The target is a nitrite reductase/ring-hydroxylating ferredoxin subunit from Bacillaceae.

Target sequence: MAFCIGELSHIPAGKALITEINGTSIGIFFEDGEVYAVRNVCPHKLAPICEGAVCGTMLPSKPSQFEFGLEGKVLRCPWHGWEFSLETGEALFGISNRKVKTYPVEVKDGMIYVEMG

Starting antibody Fv, with each chain numbered sequentially: VH: DVQLQESGPSLVKPSQTLSLTCSVTGDSIRRDIWSWIRKFPGNRLEYMGYVINEDTTYYNPSLKSRISITRDTSKNQYYLDLNSVTTEDTATYYCANIYGEYWGQGTLVTVSA VL: DIVLTQSPATLSVTPGNSVSLSCRASQSVLSYLHWYQQKSHESPRLLIKFASERESGIPSRFSGSGSGTDFTLSINSVETEDFGMYFCQQNFKPPHTFGGGTKLEIK

This is the structural model for those sequences.
Amino acid sequence: MAFCIGELSHIPAGKALITEINGTSIGIFFEDGEVYAVRNVCPHKLAPICEGAVCGTMLPSKPSQFEFGLEGKVLRCPWHGWEFSLETGEALFGISNRKVKTYPVEVKDGMIYVEMG
Amino acid sequence: DVQLQESGPSLVKPSQTLSLTCSVTGDSIRRDIWSWIRKFPGNRLEYMGYVINEDTTYYNPSLKSRISITRDTSKNQYYLDLNSVTTEDTATYYCANIYGEYWGQGTLVTVSA
Amino acid sequence: DIVLTQSPATLSVTPGNSVSLSCRASQSVLSYLHWYQQKSHESPRLLIKFASERESGIPSRFSGSGSGTDFTLSINSVETEDFGMYFCQQNFKPPHTFGGGTKLEIK
Repeated sequence: MAFCIGELSHIPAGKALITEINGTSIGIFFEDGEVYAVRNVCPHKLAPICEGAVCGTMLPSKPSQFEFGLEGKVLRCPWHGWEFSLETGEALFGISNRKVKTYPVEVKDGMIYVEMG
Repeated sequence: DVQLQESGPSLVKPSQTLSLTCSVTGDSIRRDIWSWIRKFPGNRLEYMGYVINEDTTYYNPSLKSRISITRDTSKNQYYLDLNSVTTEDTATYYCANIYGEYWGQGTLVTVSA
Repeated sequence: DIVLTQSPATLSVTPGNSVSLSCRASQSVLSYLHWYQQKSHESPRLLIKFASERESGIPSRFSGSGSGTDFTLSINSVETEDFGMYFCQQNFKPPHTFGGGTKLEIK
């Protein structure tokens, strides 16, 4: 079922538009030309993950080296810093097989539609 | 420090296409949503449309099939094309991000025979 | 289209006095109403977003209020640099529309 969320410009720069659909808290993100919809619950401790940062992360590297990547593609939980793919909802670096729930989203005529169910 | 600058002709003849460029410095245009707004003589503002990516744009229905807004991320520029102009398209044209935080200086375009 | 009607069209004020500018929407825009200032030969400047949130760097003498269809921009103790045009704008739904403006001028 597709739900109309609002006009695209309602997404704040650099953070989520938080909304509620049928009692479920949803964060809407605009990053790098794409729109994402994410359930606002971190699977670790039920934190409001969509209040967290959209960022990059430190990639796997050799000891004493630092490699930063994935800018704009990582959603970091605000409570314990667990990191998830904004695109897939998957936890990064094998820390968990739990996922953040994501939803299909479409922009038509300036309006955002989220598919739930 | 994000800065926007409009460029293009200041005089266009009726029936021609008005083409403008907005050059963005200080951030990648991929990180925001970019729009065109014009101000007519008499201080009336009109929101023309915006571009998100190659597949997703929004155009004011009043401009319908006459308008095209495109971008080139490699040049960090986005563009306005307005076809079949008339003297009623004489206005100052502004580029701006969708949130209205950053504006160009504006460029006056006169449509005259 | 959502029509925004601004009043008065022109407002004359002596510096130091306070003023209120009105914007009325033809249908509810909730709080998706924003205020811009445009001085002569300058680009528009965002003052207030979402009806009441002052943009960073905007003096505290500017404030916004209202929701739904009736909105007010207030300027306490007008300064000489405040003279110019003021526009309201809605982004509740496309197309985004602007009001016709209020000219604030010296009395």

All structures and effects on binding described here are computed predictions, not measurements.

The first mutant carries heavy-chain Y58R, in CDR-H2, where Tyr58 rests against the target's Asp109 and Gly110. Predicted binding strength is far lower than for the parent sequence, which is retained. No reliable binding pose emerges. Although arginine could in principle pair with Asp109, its long, flexible side chain may fit poorly against this loop.

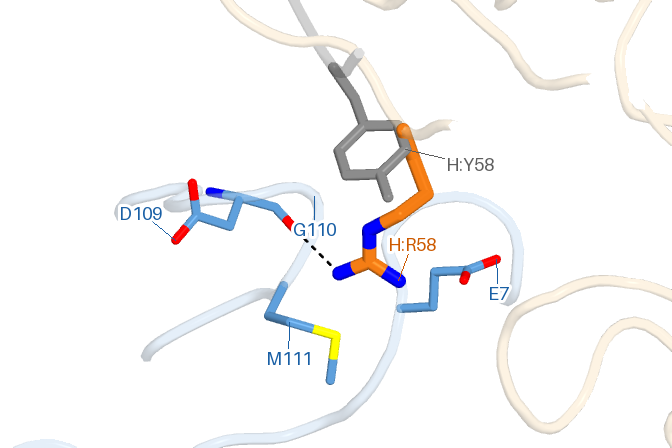
Heavy-chain Y58R near target Asp109 and Gly110, with the old side chain in gray, the new one in orange and target residues in blue. In every panel, a dashed line is a polar contact in that particular model; the text goes by what most predictions agree on, which may be fewer bonds.

Heavy-chain I33Q and N53Q are made together. Ile33, in CDR-H1, packs against target Leu8 and Phe30, while Asn53, in CDR-H2, hydrogen-bonds to the backbone of target Gly33. The pair is predicted to be highly detrimental to binding and is discarded. The complex cannot be modelled with confidence, but either mutation could be responsible: one puts a polar amide on a hydrophobic patch, and the other lengthens a hydrogen-bonding side chain.

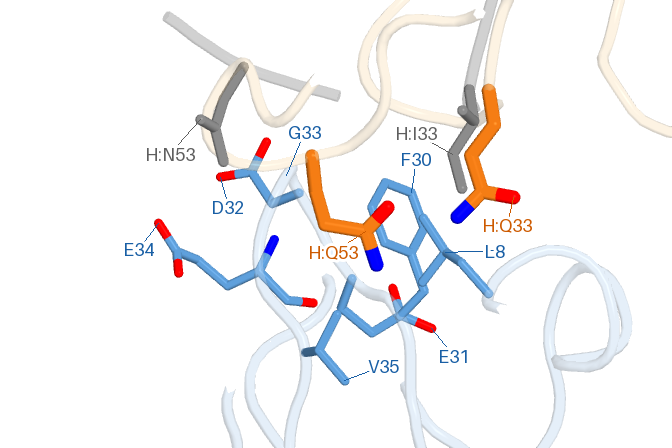
Heavy-chain I33Q and N53Q, overlaid on the parent pose, near target Leu8, Phe30 and Gly33.

Light-chain N91D and F92V alter CDR-L3. Asn91 hydrogen-bonds to target Ser9 and, through its backbone, to His10; Phe92 only grazes target Glu7 and His10. Calculations indicate that the pair strongly disfavors complex formation, leaving no dependable pose, so the parent sequence stands. A new carboxylate near Glu7 may be repelled, though the loss of the phenyl ring could also matter.

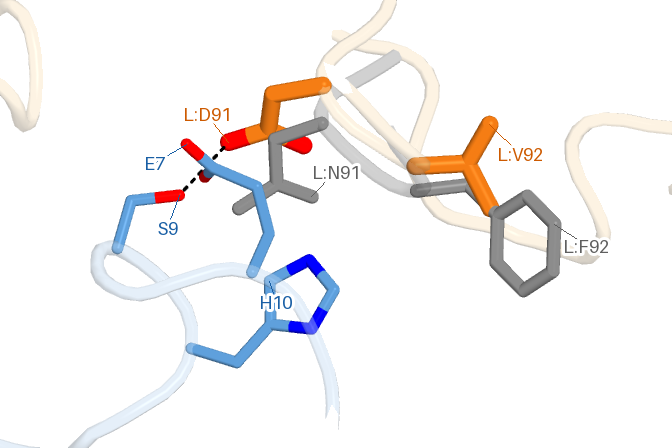
Light-chain N91D and F92V beside target Glu7, Ser9 and His10.

Heavy-chain Y99L is combined with light-chain Y32L. Tyr99, in CDR-H3, lies against target Ser9 and Ala13 and hydrogen-bonds to the Ile11 backbone, while Tyr32, in CDR-L1, contacts target His10. Modelled binding is far weaker than for the parent sequence, and neither mutation is kept. No clear pose is found. Leucine has neither the reach nor the polar tip of tyrosine, which could be costly at either site.

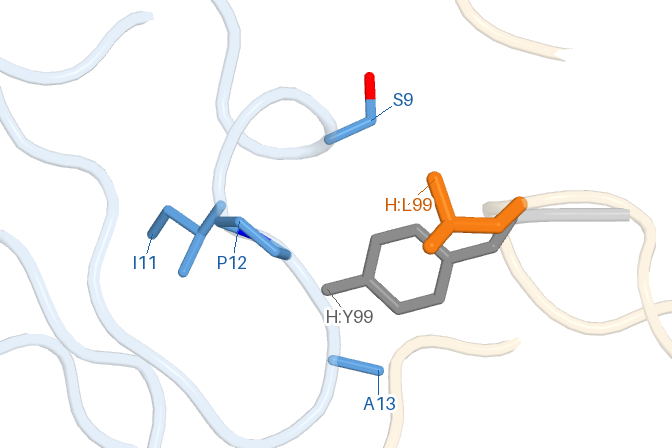
Heavy-chain Y99L, overlaid on the parent pose, near target Ser9, Ile11 and Ala13.

Heavy-chain Y99R and light-chain N91S revisit two residues that flank the target's short helix, Tyr99 at Ser9, Ile11 and Ala13, and Asn91 at Ser9 and His10. Together they are predicted to benefit binding, and this mutant becomes the parent sequence.

Arg99 preserves the tyrosine's contacts, including the hydrogen bond to Ile11, which suggests that a long side chain with a polar end can do this job without a ring. Ser91 keeps the backbone bond to His10 but loses the bond to Ser9. Elsewhere in the heavy chain, Arg31 gains a salt bridge to target Glu71 and Ile98 reaches Leu8, while Thr56 leaves Val107. The gain may reflect this resettling and cannot be assigned to either mutation alone.

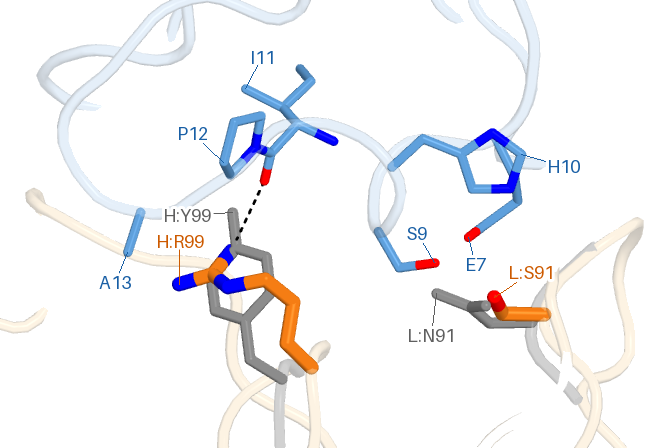
Heavy-chain Y99R and light-chain N91S around target Ser9, His10, Ile11 and Ala13.

Heavy-chain R31N and light-chain S91L replace the CDR-H1 arginine paired with target Glu71 and the serine whose backbone bonds to target His10. In the calculations they strongly disfavor the complex, and both are dropped. The mutant has no well-defined pose. Asparagine cannot form the salt bridge, and leucine may crowd the target helix.

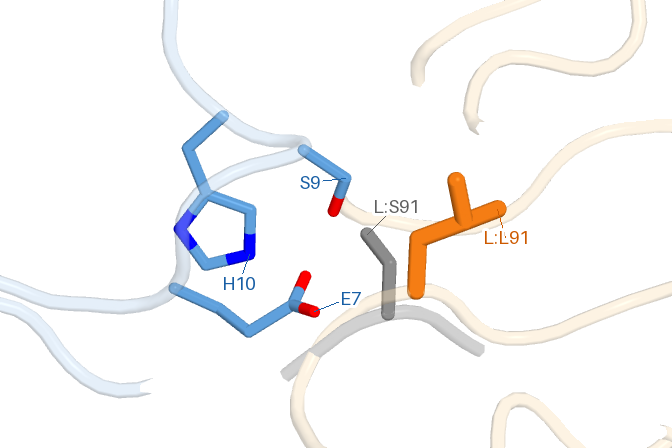
Light-chain S91L beside target Glu7, Ser9 and His10.

Heavy-chain Y58H changes a tyrosine that, in the current parent sequence, contacts target Asp109. Binding is predicted to be far weaker, so Tyr58 stays. With no trustworthy pose the cause is uncertain, but a ring alone does not appear to make a suitable replacement.

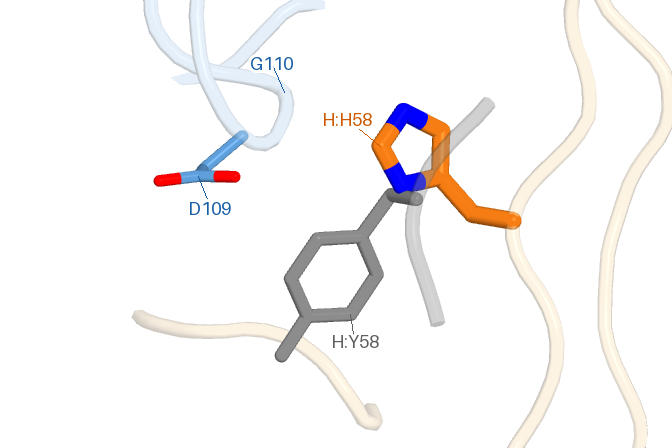
Heavy-chain Y58H beside target Asp109 and Gly110.

Heavy-chain I52L and I98L each exchange isoleucine for its isomer. Ile52, in CDR-H2, covers target Leu8 and Phe30, and Ile98, in CDR-H3, meets Leu8 and Ser9. The pair is predicted to be roughly neutral for binding, and the parent sequence is unchanged. Both leucines keep these contacts, Leu52 adds target Gly33, and heavy-chain Thr56 returns to Val107. However, heavy-chain Tyr50 and Arg99 lose their hydrogen bonds to Glu7 and Ile11, respectively, so better packing may be offset by poorer polar contacts.

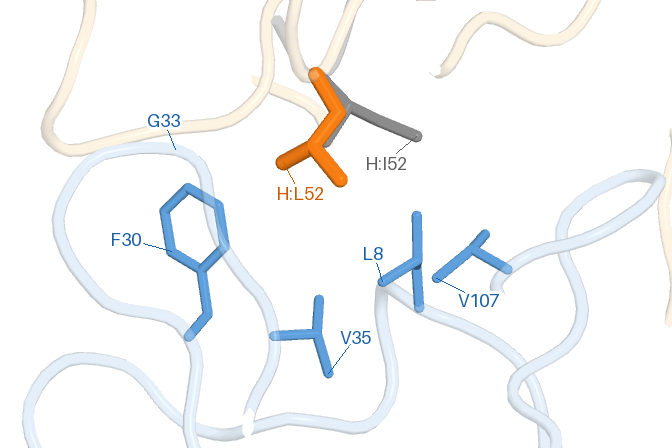
Heavy-chain I52L near target Leu8, Phe30 and Gly33.

Heavy-chain I98M is paired with light-chain S91A, affecting the isoleucine on target Leu8 and Ser9 and the serine next to His10. Calculations indicate that complex formation is strongly disfavored, and the mutant is set aside. No convincing pose is obtained. Flexible methionine may fill the site less firmly, or the serine hydroxyl may matter even though the bond to His10 uses the backbone.

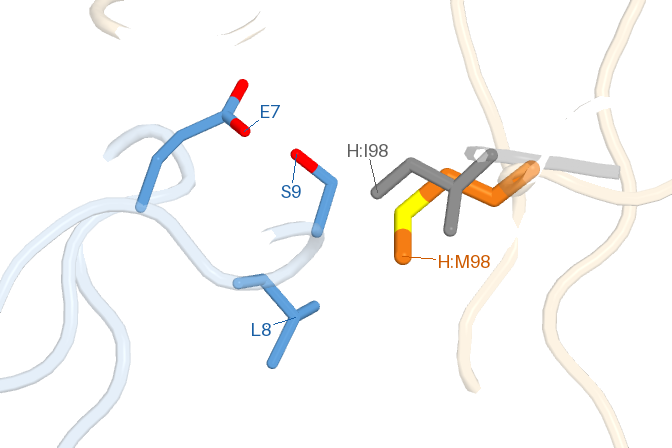
Heavy-chain I98M beside target Glu7, Leu8 and Ser9.

Heavy-chain I98L is now made alone, at the same contact with target Leu8 and Ser9. Its predicted binding strength is lower than that of the parent sequence, which keeps Ile98. Leucine still touches both residues, but neighboring Arg99 loses its contact with Ser9 and its bond to Ile11, and heavy-chain Arg30 loses a backbone hydrogen bond to target Asp32. The Ile11 bond disappears in both Leu98 mutants, suggesting that the shape of isoleucine helps position Arg99. The comparison also implies that I52L compensates in the double mutant.

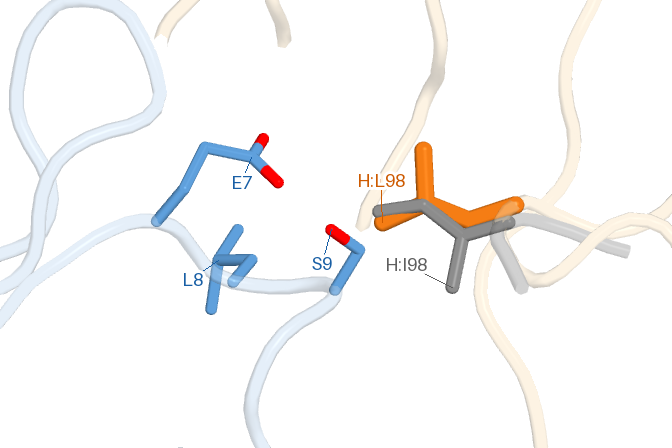
Heavy-chain I98L beside target Glu7, Leu8 and Ser9.

Heavy-chain D32Y accompanies light-chain H96Q. Asp32, in CDR-H1, only brushes target Phe30, whereas His96, in CDR-L3, lies against target Glu7 and hydrogen-bonds to it. The combination is predicted to be very harmful to binding and is not carried forward. The model cannot place this mutant with confidence. Glutamine may be a poorer partner for Glu7, or the bulky tyrosine may disturb CDR-H1.

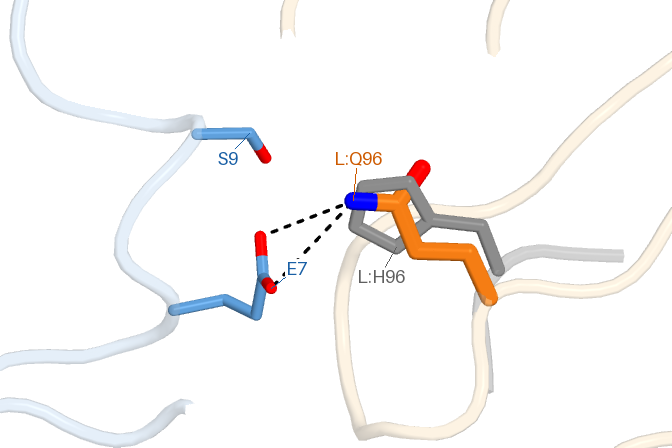
Light-chain H96Q near target Glu7 and Ser9.

Heavy-chain D32N removes the charge from the aspartate at the edge of target Phe30 while preserving its size. Calculations indicate that it disfavors complex formation, so Asp32 remains. Asn32 makes the same glancing contact, and the interface offers no explanation. The carboxylate may instead support the antibody's own loop conformation.

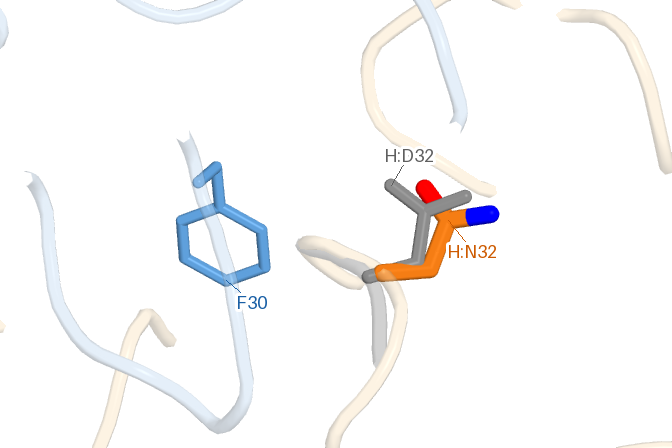
Heavy-chain D32N near target Phe30.

Heavy-chain Y50R and light-chain P94R introduce two positive charges. Tyr50, in CDR-H2, hydrogen-bonds to target Glu7 and contacts Leu8; Pro94, in CDR-L3, sits against target Glu7, Gly110 and Met111. Modelled binding falls far below that of the parent sequence, and both mutations are rejected. There is no reliable pose to inspect. Any attraction to Glu7 is probably outweighed by crowding or by the loss of the tyrosine's packing or the proline's rigidity.

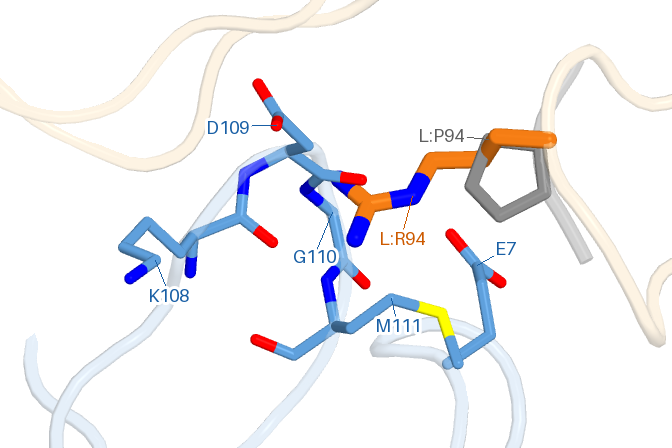
Light-chain P94R, overlaid on the parent pose, near target Glu7, Gly110 and Met111.

Heavy-chain D55K reverses the charge of a CDR-H2 residue that has no persistent contact with the target. It is predicted to be beneficial for binding and joins the parent sequence. Lys55 makes no lasting contact either, so direct interactions do not account for the gain. Longer-range electrostatics may contribute, since this face of the target carries Asp32, Glu34 and Asp109.

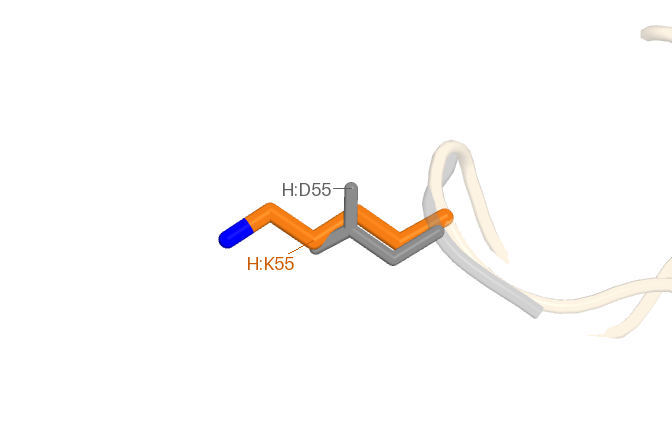
Heavy-chain D55K, with no target residue close enough to be drawn.

Heavy-chain I98V and R99I change adjacent CDR-H3 residues. Ile98 contacts target Leu8 and Ser9, while Arg99 now runs along Ser9, Pro12 and Ala13 and bonds to the Ile11 backbone. The calculations strongly disfavor this complex and yield no credible pose, so the parent sequence is kept. Valine offers less packing surface, and isoleucine has no side-chain hydrogen-bond donor. Both mutants with an aliphatic residue at position 99 fare badly, although each carries a second mutation.

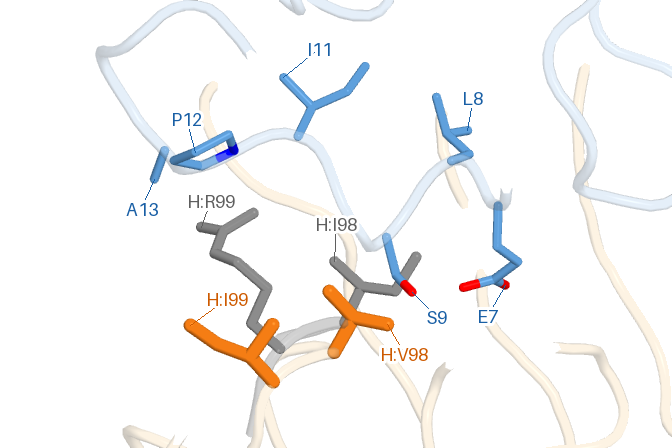
Heavy-chain I98V and R99I along target Leu8, Ser9, Ile11, Pro12 and Ala13.

Heavy-chain Y58S is combined with light-chain H96K, replacing the tyrosine against target Asp109 and the histidine bonded to target Glu7. Predicted binding strength is higher than for the parent sequence, and both mutations are adopted.

Lys96 stays against Glu7, forms a salt bridge with it and adds a hydrogen bond to Ser9, while Ser58 only skims Asp109 and Gly110. Heavy-chain Tyr50 reaches Gly110, and target His10 gains packing from light-chain Phe50 and another hydrogen bond from Ser91. Light-chain Pro94 loses Glu7 and Gly110, and heavy-chain Arg31 loses a salt bridge to target Glu31. The lysine's charge pairing is a plausible source of the gain, but the small serine may also let the chains resettle; neither mutation is tested alone.

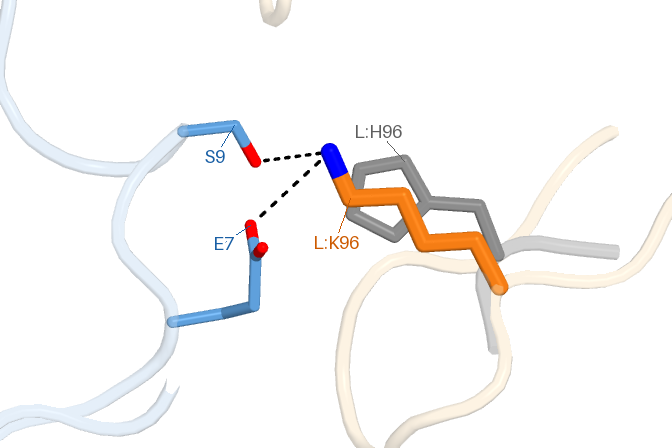
Light-chain H96K beside target Glu7 and Ser9.

This mutant is the best design overall, carrying heavy-chain D55K, Y58S and Y99R and light-chain N91S and H96K. It is predicted to bind far better than the starting antibody, with moderate confidence in the modelled interface.

Final sequence: VH: DVQLQESGPSLVKPSQTLSLTCSVTGDSIRRDIWSWIRKFPGNRLEYMGYVINEKTTSYNPSLKSRISITRDTSKNQYYLDLNSVTTEDTATYYCANIRGEYWGQGTLVTVSA VL: DIVLTQSPATLSVTPGNSVSLSCRASQSVLSYLHWYQQKSHESPRLLIKFASERESGIPSRFSGSGSGTDFTLSINSVETEDFGMYFCQQSFKPPKTFGGGTKLEIK

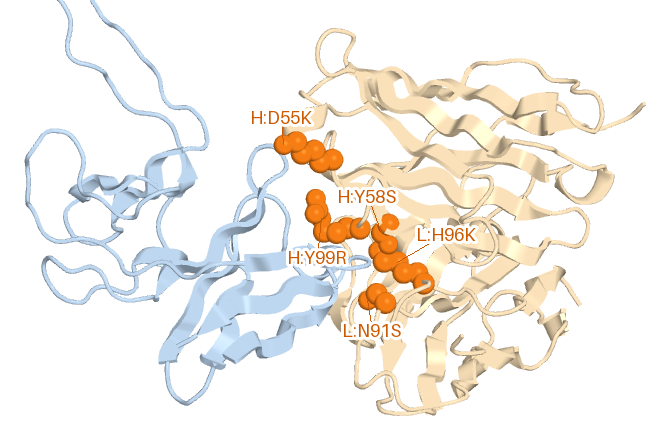
The final complex, with the target in pale blue, the antibody in pale orange and the side chains that differ from the start as orange spheres.

The predictions favor a binder that surrounds target residues Glu7 to Ala13. Glu7 is well served by lysine at light-chain 96 and a hydrogen bond from heavy-chain Tyr50. The hydrophobic patch of Leu8 and Phe30 suits aliphatic side chains at heavy-chain 33, 52 and 98, with isoleucine preferred at 98. Heavy-chain 99 appears to need a long side chain that can donate a hydrogen bond to the Ile11 backbone, as arginine and tyrosine do. His10 is met by light-chain Tyr32 and Phe50 and by a small polar residue at light-chain 91. At the edges, heavy-chain Arg30 pairs with target Asp32, heavy-chain Asn53 bonds to Gly33, and light-chain Pro94 covers Met111.

Positive charge is favored only selectively. Lysine is preferred to aspartate at heavy-chain 55, yet arginine is disfavored at heavy-chain 58, as is the arginine pair at heavy-chain 50 and light-chain 94. Position 58 also disfavors histidine but accepts serine alongside Lys96, so a ring is not essential there. The predictions further argue against replacing heavy-chain Asp32 and, on the weaker evidence of double mutants, against glutamine on the hydrophobic patch, aliphatic residues at heavy-chain 99, and acidic or nonpolar residues at light-chain 91.